# Designing an antibody against an archease-domain surface

## The target surface

The surface covered by the binder is made mostly of β-strands, with a helix at its margin. It belongs to a bacterial archease domain-containing protein.

Target sequence: MPYEYLDDIAISDVAFHAWSDSLEGLFVDAADAVVNTMVEDLGTLRDTVHRPISLEAESVEMLLFQFLQEFIFYKDAEQELLRPGGVEISGKDEEYVLCCQARGEKMDPERHNLLVDVKAVTFHRFSVQAVPEGWQATVVLDT

The binder is an antibody Fv, one heavy-chain and one light-chain variable domain, numbered sequentially along each chain.

Starting binder sequence: VH: EVQLVESGGGLIQPGGSLRLSCAASGLTVSRDHMSWVRQAPGKGLEWVSVLIGKSFTKYAGSVKGRFTISRDNSKNTLYLQMNSLRAEDTAVYYCARGHRSMQMDVWGQGTTVTVSS VL: DIQMTQSPSSLSASVGDRVTITCRASQSINENLNWYQQKPGKAPKLLIYAADFLESGVPSRFSGSGSGTDFTLTISSLQPEDFATYYCQQFLLKSALTFGPGTKVDIK

Computed backbone of the complex, before any changes:
Amino acid sequence: MPYEYLDDIAISDVAFHAWSDSLEGLFVDAADAVVNTMVEDLGTLRDTVHRPISLEAESVEMLLFQFLQEFIFYKDAEQELLRPGGVEISGKDEEYVLCCQARGEKMDPERHNLLVDVKAVTFHRFSVQAVPEGWQATVVLDT
Amino acid sequence: EVQLVESGGGLIQPGGSLRLSCAASGLTVSRDHMSWVRQAPGKGLEWVSVLIGKSFTKYAGSVKGRFTISRDNSKNTLYLQMNSLRAEDTAVYYCARGHRSMQMDVWGQGTTVTVSS
Amino acid sequence: DIQMTQSPSSLSASVGDRVTITCRASQSINENLNWYQQKPGKAPKLLIYAADFLESGVPSRFSGSGSGTDFTLTISSLQPEDFATYYCQQFLLKSALTFGPGTKVDIK
Repeated sequence: MPYEYLDDIAISDVAFHAWSDSLEGLFVDAADAVVNTMVEDLGTLRDTVHRPISLEAESVEMLLFQFLQEFIFYKDAEQELLRPGGVEISGKDEEYVLCCQARGEKMDPERHNLLVDVKAVTFHRFSVQAVPEGWQATVVLDT
Repeated sequence: EVQLVESGGGLIQPGGSLRLSCAASGLTVSRDHMSWVRQAPGKGLEWVSVLIGKSFTKYAGSVKGRFTISRDNSKNTLYLQMNSLRAEDTAVYYCARGHRSMQMDVWGQGTTVTVSS
Repeated sequence: DIQMTQSPSSLSASVGDRVTITCRASQSINENLNWYQQKPGKAPKLLIYAADFLESGVPSRFSGSGSGTDFTLTISSLQPEDFATYYCQQFLLKSALTFGPGTKVDIK
């Protein structure tokens, strides 16, 4: 998995660094990192629920922030653990659009090894950067 | 109930212009993916255009530069402005909605455009 | 643009038969594929979305499968009301949306 959790954070927070050779891949990896904070094995998630995600934002940073919040939202509102099915991002110059077909299932404590609950994505140390090899991001979660 | 109602079709000469309207009820056009899809007599379905969010639009190559998709949020109405019409634009034009996706789960009944000398 | 093909272009089958319709994309579309049913003189109706999710109110004899470039619509036991034309549709944001050419299903 092309993300890693960072050790130098306060006890009540979780942080990760994600990277990919594409912007869409970075969004997938970051969303997986958020959900993998809450469930030990992403492979236990079945595809019985579908949640389309459509977002618009003026920057890649704000787009990622909103995107990650969607996964936390459905976990809270519907008790669903979702993974991105594929992320498409289009646009330029402050007019970005994202479409994603997220898939997953209702939380099942008997099958899912649930870990830490994620309350929110924070702006603390939040960054998204284009680099020669593609894209990278740092995200701090409130747990 | 969610409903889409198209209007504005008719007979027009080649080179003419026509504006189609799609009035929505039970949904908000600014929050959904709104599309125009057409079907020529005896032919299959052809996607024409989509409007997503504030101003993101895409067009089929056959209509790009001639057709413009737009909406009026205060009237909850989608539009298709068709300019420089050609005989091959003759079709039934459907308005369709995808809720946060382009999976079109709501369709209007269509409005017929005939482009003929 | 992504080209969509469907096979067969038409078929006839008996009530109770298992019917399979295939759809192929010219490049990967992941699971971004919908299936529609259209009866003569009517607007299309969504059957299957995102490759394999059944739309509300659609009979359970309909199912979808596939990912990437190859997709299948299956009718497990054909009924007389299933006479229609069936279209697949890719819905990638980066591409023009495209429909397959359609498959006409006639009941023997």

One stretch of the target's patch runs from Thr48 to Glu56, and includes His50, Pro52 and Ser54. Beside it lie Glu88, Ile89 and Ser90, then Val97 to Arg103. Glu24 sits on the helix. The patch is therefore mixed: greasy in places (Val97, Cys99), negative at Glu24, Glu56 and Glu88, and positive at Arg103.

At the start, heavy-chain Phe56 packed against target Ser90 and Val97, and light-chain Leu93 covered Glu88, Ser90, Val97 and Cys99. Light-chain Asp52 paired with Arg103, and light-chain Lys94 with Glu24. The structures are computational models, and the effect of each replacement was likewise determined computationally, by rating the modelled interface, not by experiment. Each trial below was compared with the baseline, the best design so far.

## The heavy-chain loops and the Glu24 corner

Trial 1 made the replacement M102W in the third heavy-chain loop. My read on M102W was a probable loss in affinity, so the baseline stood. Met102 had made no lasting contact with the target, and Trp102 only grazed target Cys99. The contacts do not explain the loss; they show only that a large aromatic side chain found little to hold.

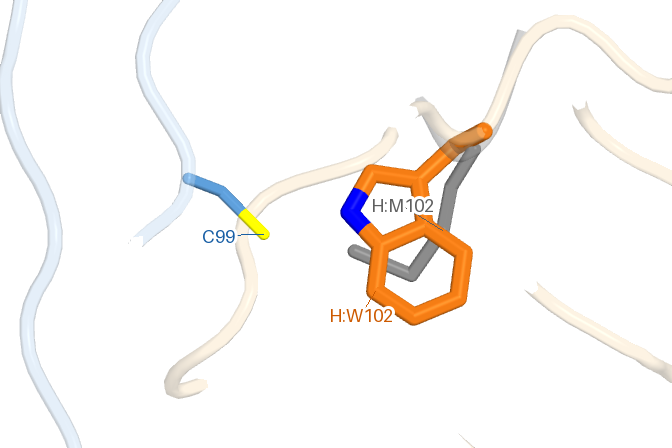
Close-up of heavy-chain M102W, with the old side chain in gray, the new one in orange and target Cys99 in blue. Dashes in these pictures mark polar contacts in a single prediction; the text follows the consensus of the predictions, so the two can differ.

Trial 2 paired two replacements in the second heavy-chain loop, S55P and F56L. With the baseline as the point of comparison, the predicted outcome was a large loss, and the pair was dropped. Ser55 had lightly touched target Glu95, while Phe56 packed on Ser90 and Val97. The model could not place either new side chain reliably. Proline stiffens a backbone and leucine lacks an aromatic ring, so either may have contributed, but the pair cannot be separated.

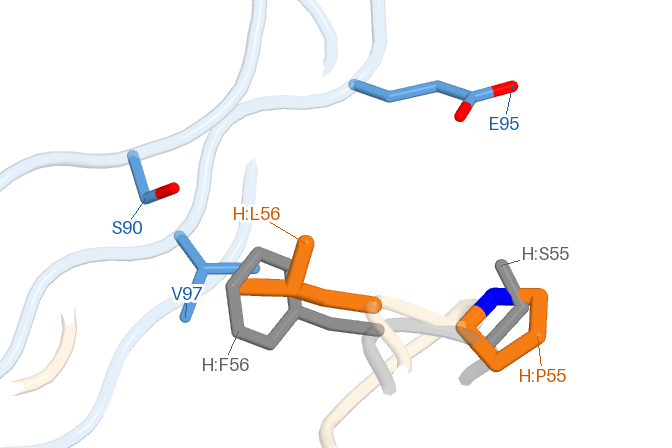
Close-up of heavy-chain S55P and F56L, with target Ser90, Glu95 and Val97.

Trial 3 turned to the third light-chain loop with K94L. Modeling suggested that, upon K94L, the binder lost affinity for the target, and the baseline was kept. Lys94 had formed a salt bridge with target Glu24, and its backbone had hydrogen-bonded to Glu88. Leu94 made only light contact with Glu88, Ile89 and Ser90. The likely reason is charge: leucine cannot answer the negative Glu24.

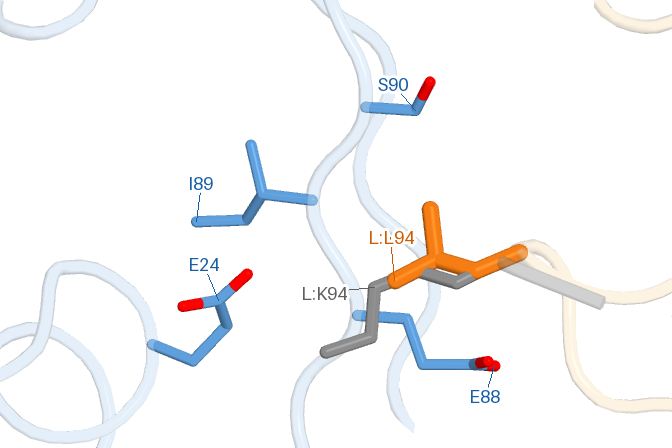
Close-up of light-chain K94L, with target Glu24, Glu88, Ile89 and Ser90.

Trial 4 returned to heavy-chain position 55 with S55R. Binding to the target, given S55R, was predicted to stay level, and the baseline did not change. Where Ser55 had brushed target Glu95, Arg55 packed against it and formed a salt bridge. A new salt bridge need not pay: the cost of drawing both charges out of water may have cancelled the attraction.

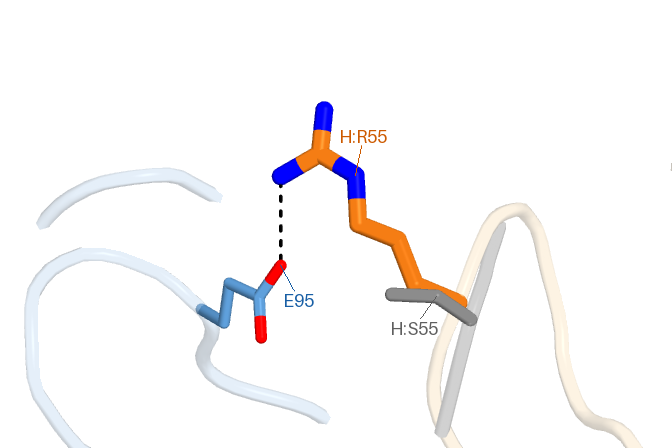
Close-up of heavy-chain S55R, with target Glu95.

## Arg103 and the Ser54–Glu56 stretch

Trial 5 made the replacement E31Y in the first light-chain loop. Introducing E31Y was predicted to increase the binder's affinity for the target, and Tyr31 entered the baseline. Glu31 had made only slight contact with target Arg103, despite its opposite charge. Tyr31 packed against that arginine, and its broad aromatic ring probably covered the long side chain better.

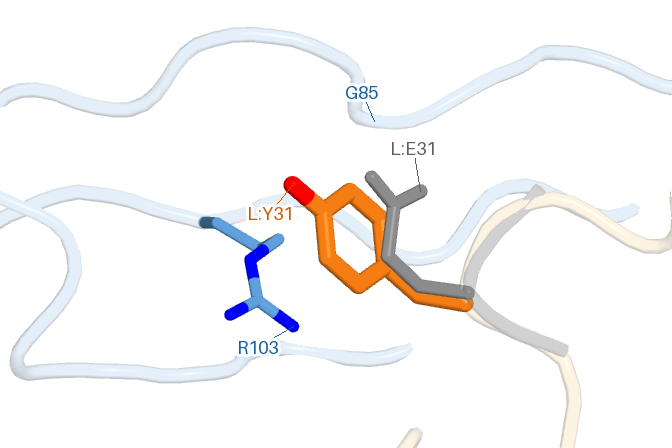
Close-up of light-chain E31Y, with target Gly85 and Arg103.

Trial 6 combined three heavy-chain replacements: G53L and K54R in the second loop and H99D in the third. Together, G53L, K54R and H99D were expected to raise affinity for the target, and all three were carried forward. Gly53 had scarcely met target Glu56; Leu53 packed on Ser54, Leu55, Glu56 and Val97. Arg54 kept the backbone hydrogen bond to Glu56 that Lys54 had made, and added packing and a salt bridge. Asp99 gave up a faint contact with Pro52. Elsewhere, heavy-chain Arg100 lost its packing on Pro52, heavy-chain Ser101 its hydrogen bond to Gln101, and light-chain Leu93 its packing on Ser90. The greasy cover from Leu53 and the charge pairing from Arg54 probably outweighed these losses, though no single replacement can take the credit.

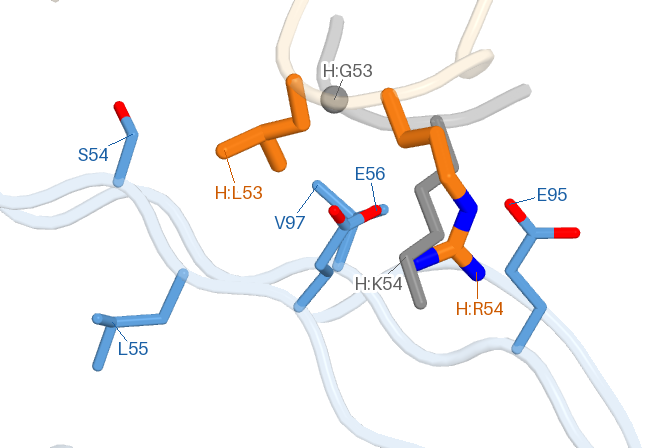
Close-up of heavy-chain G53L and K54R, with target Ser54, Leu55, Glu56, Glu95 and Val97.

Trial 7 grouped heavy-chain L53R with light-chain Y31E and L92I. My read on the trio was a probable loss in affinity, and a large one, so the baseline was retained. It had Leu53 packed on target Ser54, Leu55, Glu56 and Val97, Tyr31 on Arg103, and Leu92 on Glu88. None of the three new side chains was placed reliably. Y31E reversed trial 5 and so probably carried some of the cost; the rest cannot be divided between the other two.

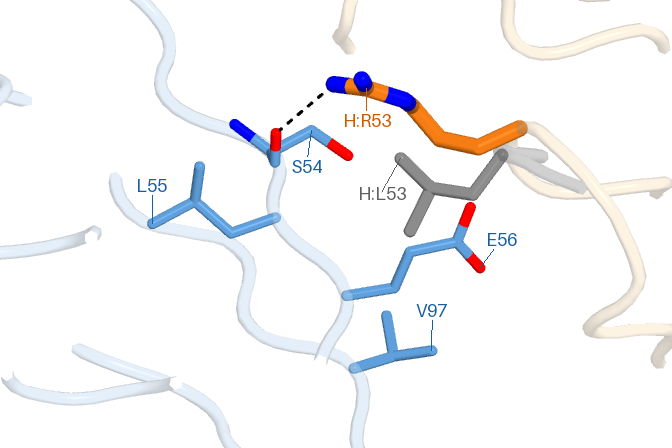
Close-up of heavy-chain L53R, with target Ser54, Leu55, Glu56 and Val97.

Trial 8 made the replacement S101Y in the third heavy-chain loop. Set against the baseline, the predicted binding outcome for S101Y was a large loss, and Ser101 stayed. Ser101 had packed on target Pro52, whereas no trustworthy position emerged for Tyr101. Size is the likeliest reason: tyrosine is far bulkier than serine, and this spot may have had no room for it.

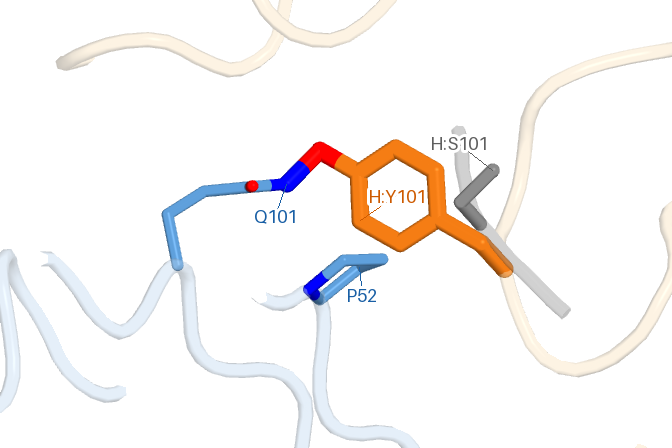
Close-up of heavy-chain S101Y, with target Pro52 and Gln101.

Trial 9 went back to light-chain position 31 with Y31R. Modeling suggested that, upon Y31R, the binder retained its affinity for the target; Tyr31 remained in the baseline. Arg31 still packed on target Arg103, but now with two like charges close together. It also formed a salt bridge with Asp47, which may have offset that repulsion. Light-chain Leu93 regained Ser90, while heavy-chain Leu53 lost Val97.

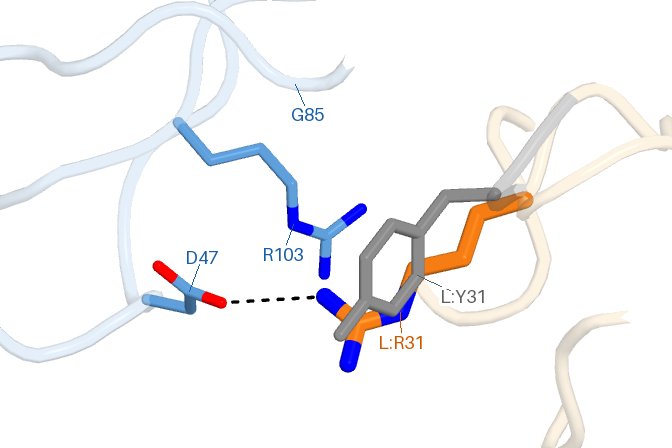
Close-up of light-chain Y31R, with target Asp47, Gly85 and Arg103.

Trial 10 tested a close relative of leucine, L53I, in the second heavy-chain loop. Binding to the target, given L53I, was predicted to drop sharply, and Leu53 was kept. Ile53 still packed on target Ser54, Leu55 and Glu56 but no longer on Val97. The backbone hydrogen bond from heavy-chain Arg54 to Glu56 disappeared, while the backbone of heavy-chain Arg100 gained one to Ser54. These changes do not explain so large a loss, since trial 9 also gave up the Leu53–Val97 contact without a predicted penalty.

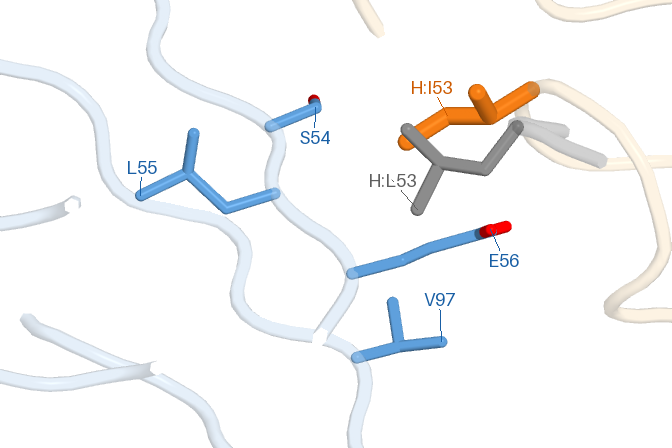
Close-up of heavy-chain L53I, with target Ser54, Leu55, Glu56 and Val97.

## The light-chain side: Glu88, His50 and Gln101

Trial 11 made two neighboring replacements in the third light-chain loop, L92H and L93E. Introducing L92H and L93E was predicted to decrease the binder's affinity greatly, and neither was adopted. Leu92 had packed on target Glu88; Leu93 had packed on Cys99, with a backbone hydrogen bond to Glu88. Neither His92 nor Glu93 could be placed with confidence. A negative Glu93 near the negative Glu88 is a plausible cause, but the two replacements were not tested apart.

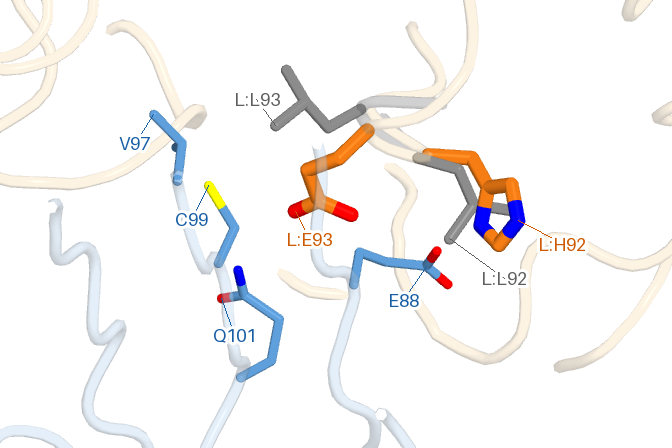
Close-up of light-chain L92H and L93E, with target Glu88, Val97, Cys99 and Gln101.

Trial 12 joined Y49L, in the light-chain framework, to L92G in the third loop. Y49L and L92G together were expected to raise affinity for the target, and both entered the baseline. Leu49 packed on target His50, as Tyr49 had, while Gly92 kept only a trace of Leu92's contact with Glu88. The gains appeared nearby: light-chain Phe53 reached Asp47, light-chain Leu93 reached Ile89, and the backbone of heavy-chain Arg100 hydrogen-bonded to Ser54. Heavy-chain Leu53 lost Val97. Smaller side chains may have let their neighbors settle closer, but which replacement mattered more is unknown.

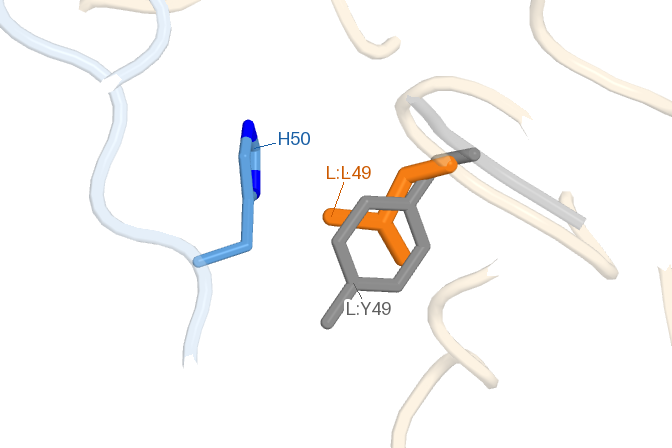
Close-up of light-chain Y49L, with target His50.

Trial 13 made the replacement F91L, also in the third light-chain loop. My read on F91L was a probable loss in affinity, and Phe91 stayed in the baseline. Phe91 had packed on target Gln101; Leu91 left that residue and made only a passing contact with Glu88. Leucine is smaller and has no aromatic ring, which probably left Gln101 poorly covered.

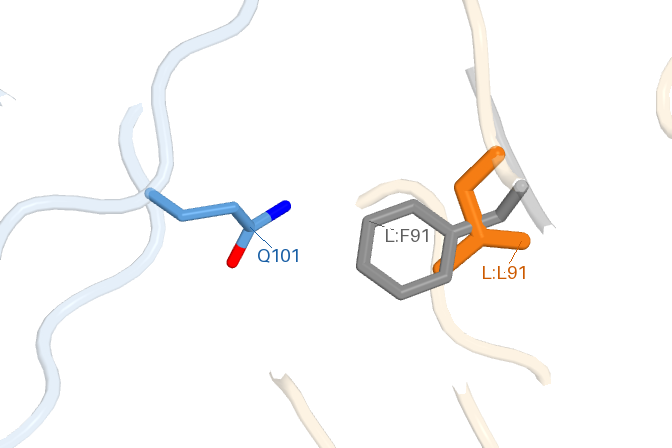
Close-up of light-chain F91L, with target Gln101.

## Ser90, Val97 and the outer loops

Trial 14 made the replacement F56Y in the second heavy-chain loop. Compared with the baseline, the predicted binding outcome for F56Y was a wash, so Phe56 was kept. Tyr56 held the packing on target Ser90 and Val97 and added a hydrogen bond to Ser90. The cost of taking a polar hydroxyl out of water may have cancelled that bond's benefit.

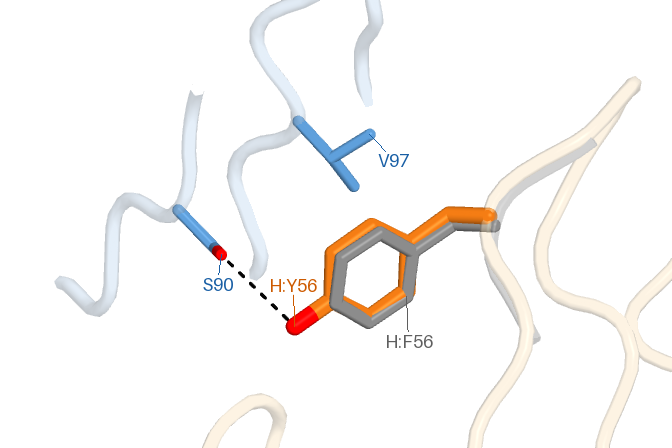
Close-up of heavy-chain F56Y, with target Ser90 and Val97.

Trial 15 combined heavy-chain R54Y and F56Y with light-chain D52W. Modeling suggested that, upon these three replacements, the binder lost much of its affinity for the target, and the baseline stood. Tyr54 still packed on target Glu56 but lost Arg54's salt bridge. Trp52 packed on Arg103 but lost Asp52's salt bridge. Tyr56 kept Val97 and gained the hydrogen bond to Ser90. Since F56Y alone had been predicted neutral, the two missing charge pairs are the likelier cause, in unknown proportion.

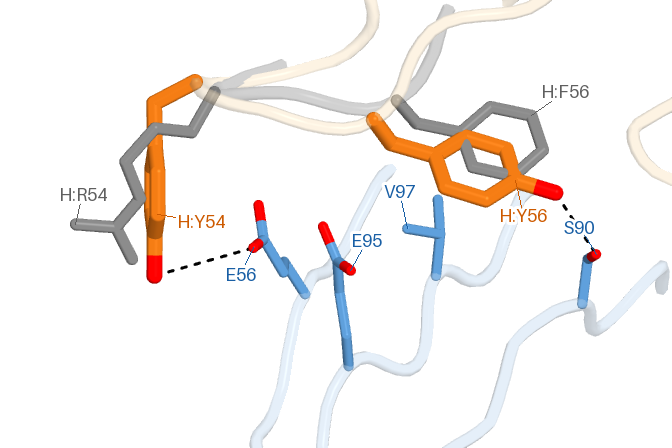
Close-up of heavy-chain R54Y and F56Y, with target Glu56, Ser90, Glu95 and Val97.

Trial 16 paired heavy-chain H33F with light-chain N30D, both in first loops. Binding to the target, given H33F and N30D, was predicted to stay level, and the baseline was unchanged. His33 had hydrogen-bonded to target Ser54; Phe33 packed on Ser54 and Cys99 instead. Neither Asn30 nor Asp30 made a lasting contact. One kind of contact seems to have replaced another of similar worth.

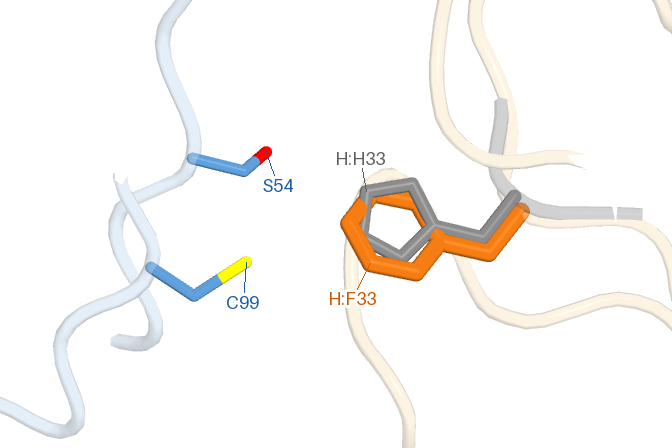
Close-up of heavy-chain H33F, with target Ser54 and Cys99.

The best design overall was therefore the baseline set in trial 12. It carried heavy-chain G53L, K54R and H99D and light-chain E31Y, Y49L and L92G, and its predicted affinity was far better than that of the start.

Final binder sequence: VH: EVQLVESGGGLIQPGGSLRLSCAASGLTVSRDHMSWVRQAPGKGLEWVSVLILRSFTKYAGSVKGRFTISRDNSKNTLYLQMNSLRAEDTAVYYCARGDRSMQMDVWGQGTTVTVSS VL: DIQMTQSPSSLSASVGDRVTITCRASQSINYNLNWYQQKPGKAPKLLILAADFLESGVPSRFSGSGSGTDFTLTISSLQPEDFATYYCQQFGLKSALTFGPGTKVDIK

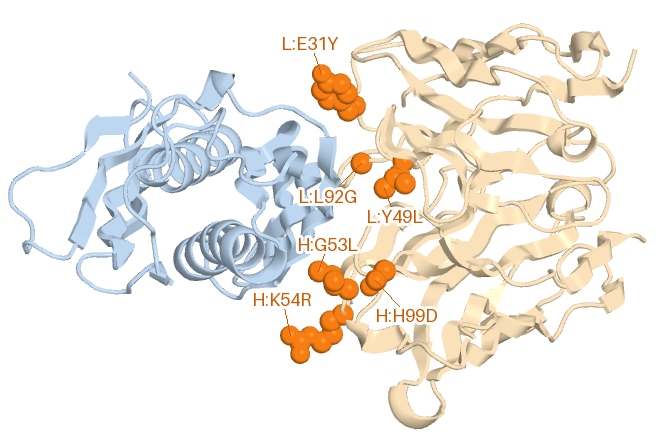
The whole final complex, target pale blue and binder pale orange, with the side chains that differ from the start as orange spheres.

## What this target wants from a binder

The predictions favored matching each part of the patch with its own chemistry. Against target Glu56, they favored arginine at heavy-chain position 54 with leucine at 53 beside it, though the two arrived together. Isoleucine at 53 was predicted to be much worse, for reasons the contacts did not reveal. Against Ser90 and Val97, they favored an aromatic side chain at heavy-chain 56, where phenylalanine and tyrosine came out alike. Serine suited heavy-chain 101, beside Pro52, and tyrosine there was strongly disfavored.

On the light chain, Arg103 was best served by a side chain at position 31 that packs over it: tyrosine or arginine, rather than glutamate. Asp52 paired with the same arginine and looks worth keeping, though it was changed only alongside other residues. Lysine at 94 answered Glu24, and phenylalanine at 91 covered Gln101. Leucine at 93 sat among Glu88, Val97 and Cys99, where a negative charge is probably unwelcome, though that too was tested only in a pair. Leucine at 49 and glycine at 92 were favored together.

The predictions also advised against some tempting moves. Added bulk did not help at heavy-chain 102, and an extra salt bridge with Glu95 or hydrogen bond to Ser90 brought no predicted gain. For this surface, the model favored keeping charge pairs at Glu24 and Glu56, and close packing over Arg103, Gln101 and the greasy strand residues, over adding contacts for their own sake.